User: The target is 7,8-dihydroneopterin aldolase from Gammaproteobacteria.

Target sequence: MTDRIIIRDLRVRAIVGVNRWEKAAPQVVGVDLEIGADVAKAAEADEIAATVDYKRVSRDIAALAESRSYELIETMAEAIASLVLGEHGAQWVRVTARKPFALRNARDVGVVIERGDLKREDE

Starting nanobody: QVQLVESGGGVVQPGRSLRLSCAASGFNSSIFKMGWYRQAPGKQRELVASIGTIFGYKNYADSVKGRFTISRDNSKNTMYLQMNSLKPEDTAVYYCATTELIGGRIVPYAHWGQGTQVTVSS

The two are predicted to dock like this:
């Protein structure tokens, strides 16, 4: 089963970076999430309790980002993954975290991580 | 090094209550959830309740919903399980345990204690 709930371009304020100027003020970090879910089972129940509450996930990620500072975007991505797995009942998550303006000629620079166990439908 | 010590088990009559405690030390950042598990004789160990380490969101097995409450006191690094309206089928050894990410994978029972016996009988 590879069904996923997606959140695209969740924008959060976070202090991320090793440089003094990066530590001085928050940046707007873009976050994408893919969260493993049994969409068919959730649809049978047609209840919010049968699925991942993406509104609550989004609010919690924003709160986490604002409550901490990070030297590395990788560390922020790990913290987001742990939050989704530990607080929101997910068994697998892919997190993309992006810093705008980190390179002169790039829109953003970021990391993609996958954590947990995605249940396979075949094989 | 993570160490977990359970306490609070005992022998009680049906309908009564017990409160289990799990004293924890040596936590690390890879731990994202804690929980209570139980194992009855001849059965597999099963999750009873879990709590997230960041915001404290709770989950319960269907068999204990409404009767058991998990909680955590961060100042004492102690997790609790309040067990009300106990039934004979709740008889088991109860373990507290951590869940961690190791190598990108979820590892339940990454660390767990020795267990505490709960017996519900008349």
């Amino acid at each position: 089963m590879t069904d996923r709930i997606i959140i695209r371009d969740l924008r959060v304020r976070a202090i991320v970076g090793v440089n003094r100027w990066e530590k001085a003020a928050p940046q707007v970090v873009g976050v994408d999430l893919e969260i493993g879910a049994d969409v068919a089972k959730a649809a049978e129940a047609d209840e919010i309790a049968a699925t991942v509450d993406y509104k609550r996930v989004s609010r919690d990620i924003a709160a986490l980002a604002e409550s901490r500072s990070y030297e590395l975007i990788e560390t922020m991505a790990e913290a987001i993954a742990s939050l989704v797995l530990g607080e929101h009942g997910a068994q697998w998550v892919r997190v993309t975290a992006r810093k705008p303006f980190a390179l002169r000629n790039a829109r953003d620079v970021g990391v993609v991580i996958e954590r947990g166990d995605l249940k396979r439908e075949d094989e | 090094q993570v160490q977990l010590v359970e306490s609070g088990g005992g022998v009680v009559q049906p309908g009564r209550s017990l409160r289990l405690s799990c004293a924890a030390s040596g936590f690390n950042s890879s731990i994202f959830k804690m929980g209570w598990y139980r194992q009855a004789p001849g059965k597999q160990r099963e999750l009873v309740a879990s709590i997230g380490t960041i915001f404290g969101y709770k989950n319960y097995a269907d068999s204990v919903k409404g009767r058991f409450t998990i909680s955590r006191d961060n100042s004492k690094n102690t997790m609790y399980l309040q067990m009300n309206s106990l039934k004979p089928e709740d008889t088991a050894v109860y373990y507290c345990a951590t869940t961690e990410l190791i190598g990108g994978r979820i590892v339940p029972y990454a660390h767990w204690g020795q267990g505490t016996q709960v017996t519900v009988s008349s």

Expert: All structures and binding outcomes here are computational predictions, and none has been measured.

User: With residues numbered sequentially along each chain, what does the nanobody mutation Lys33Arg do?

Expert: Lys33, in CDR1, only grazes the target's Leu85 and Gly86. The mutation is predicted to improve binding, and this variant becomes the current lead. Arg33 forms a hydrogen bond to the backbone of Gly86, probably because its longer side chain brings a donor within reach.

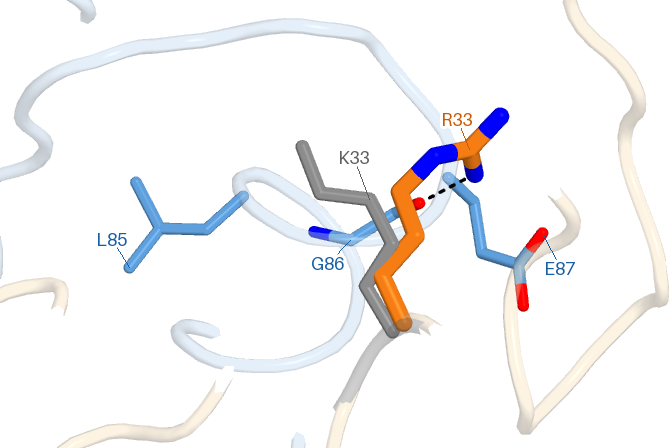
Lys33Arg is shown with the old side chain in gray, the new one in orange, and target residues Leu85, Gly86 and Glu87 in blue. The close-ups each come from a single predicted structure, whose polar contacts are dashed; a bond that most other predictions lack is treated as absent in the text.

User: What about Phe55Val?

Expert: Phe55, in CDR2, lies against the target's Asp60, Leu83 and Glu87, and its backbone hydrogen-bonds to Glu87. Predicted binding improves, so Val55 joins Arg33 in the current lead. Valine has the same partners, so the contacts alone do not explain the gain. A compact aliphatic group may fit between these helical residues more easily than a ring.

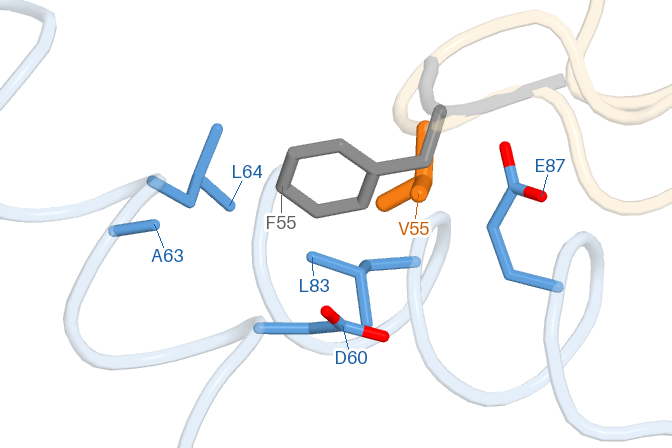
Phe55Val is shown among target residues Asp60, Ala63, Leu64, Leu83 and Glu87.

User: How does Phe32Ile fare?

Expert: Phe32, in CDR1, rests on Ser82, Leu85 and Gly86 along a target helix. Isoleucine is predicted to improve binding and is carried forward too. It touches the same residues, perhaps suiting the helix surface better by staying hydrophobic with less bulk.

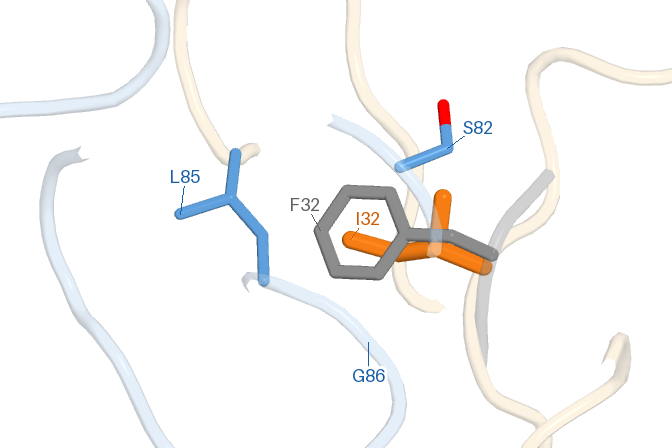
Phe32Ile is shown beside target residues Ser82, Leu85 and Gly86.

User: What happens with Gly52Ser?

Expert: Gly52, in CDR2, makes only faint contact with the target's Gly86 and Glu87. Serine is predicted to impair binding severely, so the current lead keeps glycine. The variant cannot be placed reliably on the target, leaving its contacts unknown. A side chain here may crowd the helix or distort the loop around Glu87.

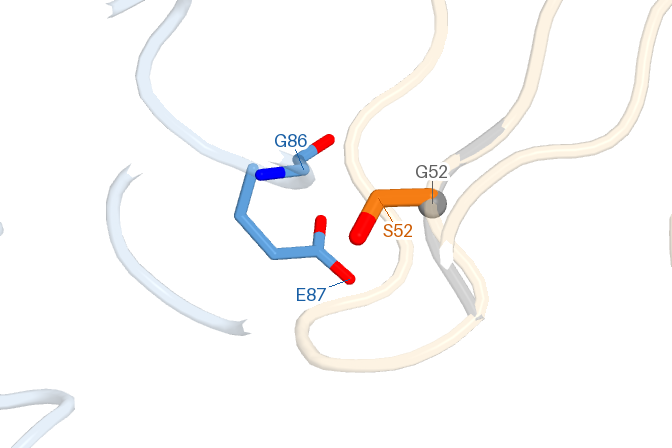
Gly52Ser is laid onto the current lead's pose, near target residues Gly86 and Glu87.

User: And Ile54Met?

Expert: Ile54, in CDR2, contacts the target's Ser82, Leu83 and Glu87, with a backbone hydrogen bond to Glu87. Predicted binding is about the same, and Ile54 stays. Methionine keeps those interactions and reaches the target's Leu64, but the binder's Val55 loses contact with Leu83. The gain and loss may cancel.

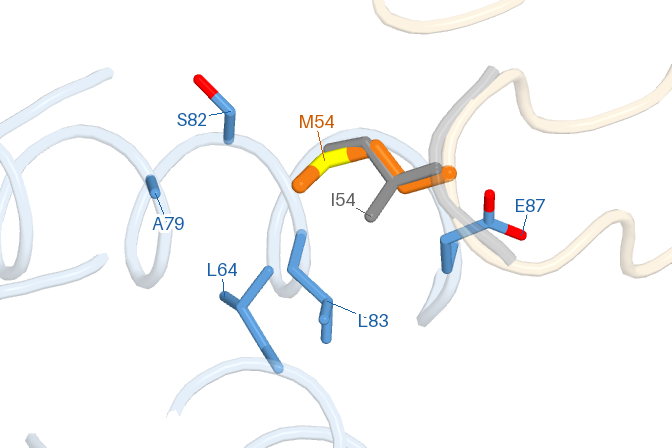
Ile54Met is shown with target residues Leu64, Ala79, Ser82, Leu83 and Glu87.

User: What does Ile54Arg do at that position?

Expert: This trial puts a charged side chain where isoleucine meets the target's Ser82, Leu83 and Glu87. It is predicted to leave binding essentially unchanged and is not adopted. Arginine gives up Ser82 but retains Leu83, Glu87 and the backbone hydrogen bond, suggesting that the backbone matters more here than the side chain's identity.

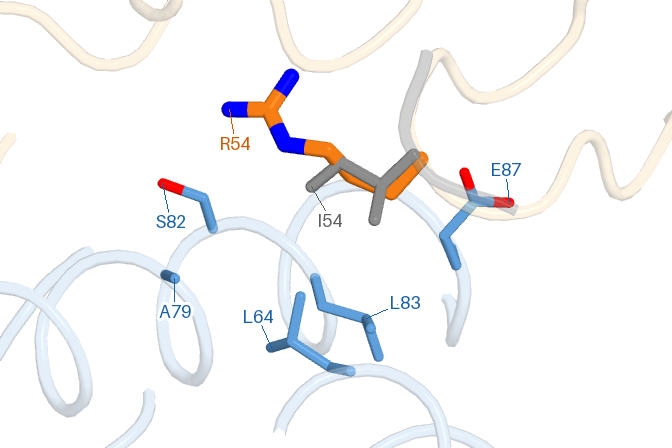
Ile54Arg is shown with target residues Leu64, Ala79, Ser82, Leu83 and Glu87.

User: How about Val55Gly?

Expert: Val55 sits against the target's Asp60, Leu83 and Glu87. Removing its side chain is predicted to impair binding greatly, so valine remains. Glycine keeps only the backbone hydrogen bond to Glu87. The binder's Tyr57 also loses its hydrogen bond to Asp60 and its packing against the target's Asp60 and His88. Valine therefore seems both to fill space and to support its neighbor.

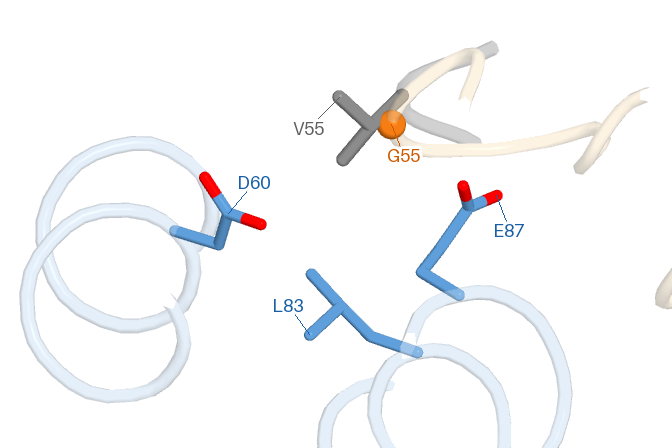
Val55Gly is shown beside target residues Asp60, Leu83 and Glu87.

User: What comes of Ile32Arg?

Expert: Ile32 covers the target's Ser82, Leu85 and Gly86. Arginine is predicted to impair binding sharply, and the current lead stands. No dependable bound arrangement emerges, so there are no contacts to compare. A long, charged side chain is plausibly hard to accommodate against this uncharged patch.

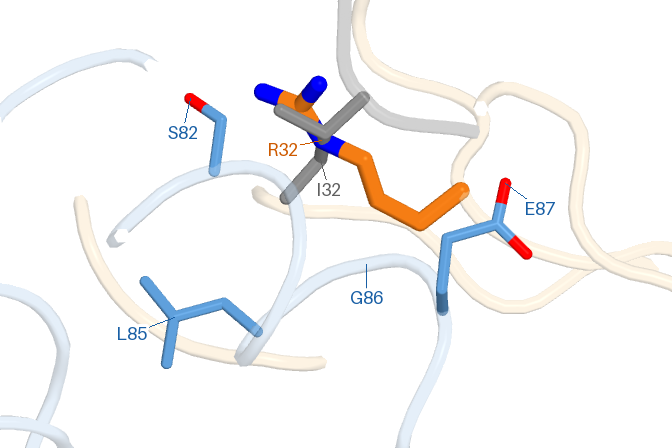
Ile32Arg is shown with target residues Ser82, Leu85, Gly86 and Glu87.

User: And Val55Ile?

Expert: This adds a carbon to the valine touching the target's Asp60, Leu83 and Glu87. Little change in binding is predicted, and Val55 is retained. Isoleucine makes the same contacts, including the backbone hydrogen bond, so either branched aliphatic side chain appears to fill the space adequately.

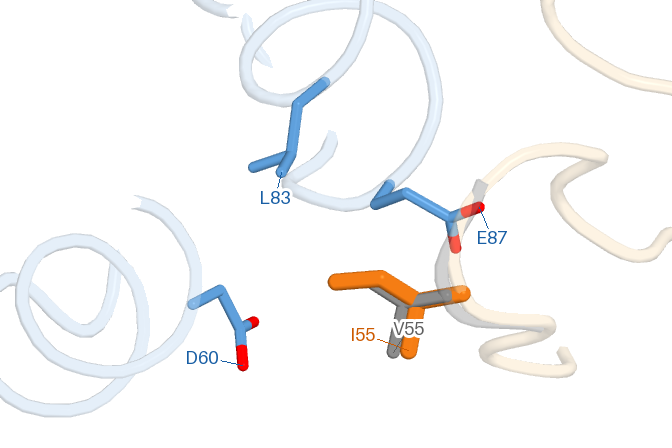
Val55Ile is shown beside target residues Asp60, Leu83 and Glu87.

User: What is the effect of Arg33His?

Expert: In the current lead, Arg33 leans on the target's Gly86 and hydrogen-bonds to its backbone. Histidine is predicted to impair binding, so arginine stays. His33 still touches Gly86 but lacks the hydrogen bond, and the binder's Val55 loses contact with the target's Leu83. Lysine also lacks that bond, which suggests that it underlies arginine's advantage.

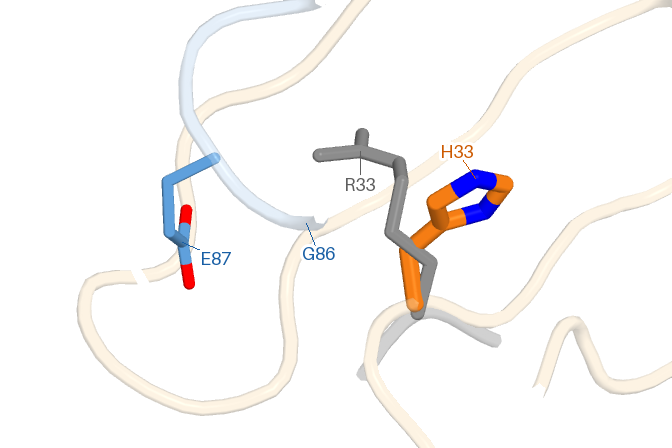
Arg33His is shown near target residues Gly86 and Glu87.

User: How does Leu101Asp compare?

Expert: Leu101, in CDR3, contacts the target's Leu85 on the helix and Arg115 on a strand. The mutation is predicted to impair binding heavily and is dropped. Aspartate only brushes the target's Ser82, Leu85 and Arg115, forming no salt bridge, while the binder's Ile106 loses contact with the target's Gln91. A short, charged group probably cannot replace leucine's nonpolar packing, even with an arginine nearby.

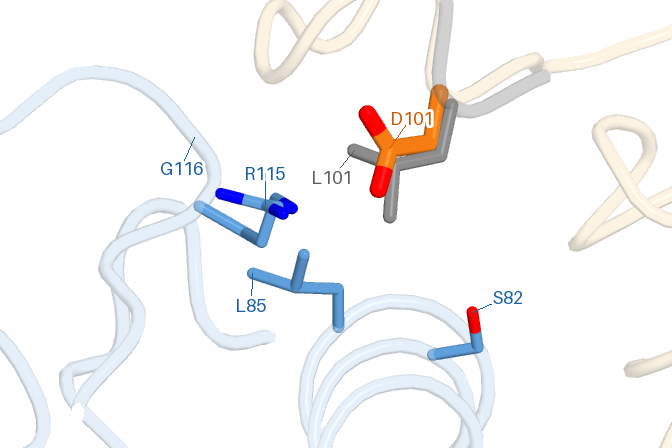
Leu101Asp is shown among target residues Ser82, Leu85, Arg115 and Gly116.

User: What about Gly52Leu?

Expert: This places a hydrophobic side chain where glycine skims the target's Gly86 and Glu87. Binding is predicted to be far weaker, so Gly52 stays. As with serine, the variant has no trustworthy placement on the target. That a small polar residue and a larger nonpolar one both do so poorly suggests a need for glycine's size or backbone freedom.

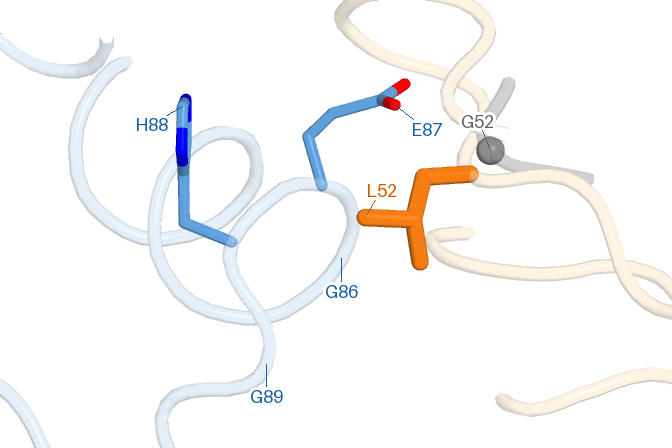
Gly52Leu is laid onto the current lead's pose, near target residues Gly86, Glu87, His88 and Gly89.

User: What does Ile32Leu do?

Expert: It swaps the isoleucine on the target's Ser82, Leu85 and Gly86 for its isomer. Predicted binding holds about level, and the current lead keeps Ile32. Leucine packs against Ser82 alone, so the contacts do not explain the tie. Medium size and aliphatic character may matter more than exact shape.

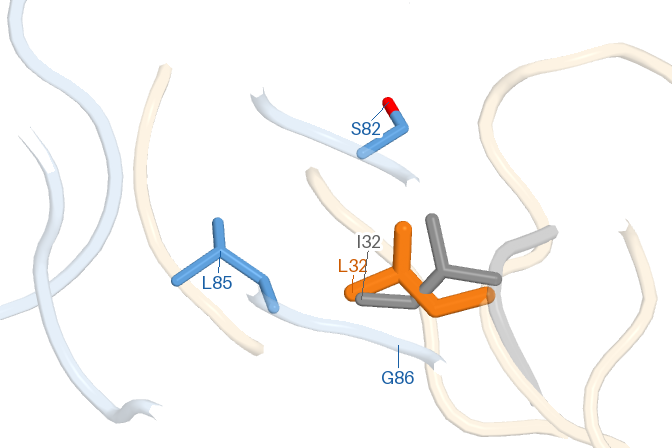
Ile32Leu is shown beside target residues Ser82, Leu85 and Gly86.

User: And Thr53Val?

Expert: Thr53, in CDR2, hydrogen-bonds to the target's Glu87 through its backbone. The mutation is predicted to be roughly neutral for binding and is not carried forward. Valine has a similar shape and preserves that bond, so threonine's hydroxyl appears dispensable.

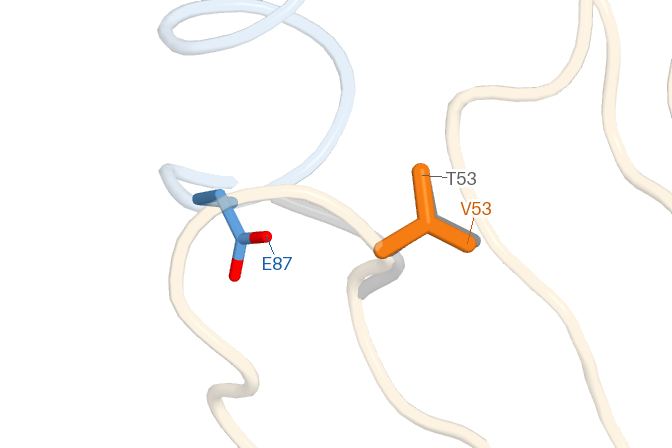
Thr53Val is shown next to target residue Glu87.

User: How does Leu101Ile fare?

Expert: Leu101 lies against the target's Leu85 and Arg115. Isoleucine is predicted to bind about equally well, so leucine remains. Ile101 keeps Leu85 and trades Arg115 for the target's Ser82. Taken with the aspartate result, this points to hydrophobic contact with Leu85 as the position's likely main role.

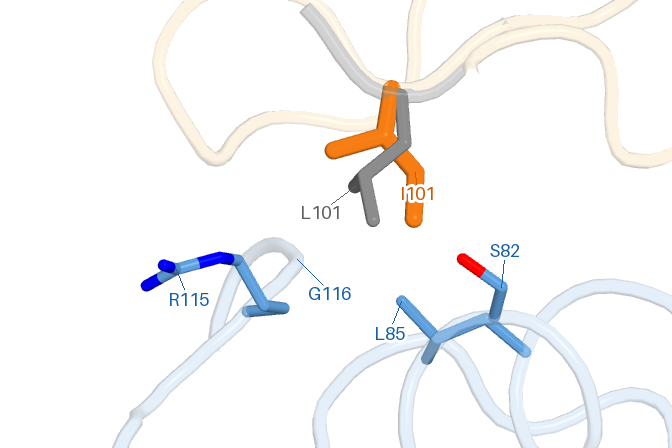
Leu101Ile is shown among target residues Ser82, Leu85, Arg115 and Gly116.

User: Which design comes out best overall?

Expert: The current lead, Phe32Ile/Lys33Arg/Phe55Val, does. It is predicted to bind far better than the starting nanobody, and its interface is modelled with confidence.

Its sequence is: QVQLVESGGGVVQPGRSLRLSCAASGFNSSIIRMGWYRQAPGKQRELVASIGTIVGYKNYADSVKGRFTISRDNSKNTMYLQMNSLKPEDTAVYYCATTELIGGRIVPYAHWGQGTQVTVSS

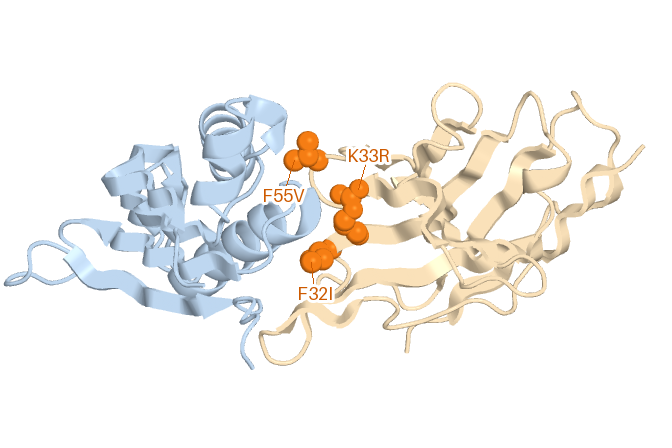
The whole complex is shown with the target in pale blue, the binder in pale orange, and the Phe32Ile/Lys33Arg/Phe55Val side chains as orange spheres.

User: What does this target want from a binder?

Expert: The predictions favor a close fit around the target's helical stretch from Ser82 to Glu87. The backbone of binder residues 53 to 57 hydrogen-bonds to Glu87, with glycine favored just before them at 52. Position 55 prefers valine or isoleucine, while 53 and 54 tolerate the substitutions tried. In CDR1, the predictions favor isoleucine or leucine at 32, and arginine at 33 to reach the backbone of the target's Gly86. In CDR3, they favor leucine or isoleucine at 101, against the target's Leu85.

Other modelled contacts complete the interface, though no trial mutates these residues. The binder's Tyr57 hydrogen-bonds to the target's Asp60, its Gly104 pairs backbone to backbone with Gly116, its Arg105 forms a salt bridge with Asp117, and its Ile106 rests on Leu85, Gln91 and Gly116.

On the binder, the predictions argue against adding a side chain at 52, removing the one at 55, using phenylalanine at 32 or 55, or placing lysine or histidine at 33. They also strongly disfavor the charged replacements tried at hydrophobic positions 32 and 101, arginine and aspartate respectively.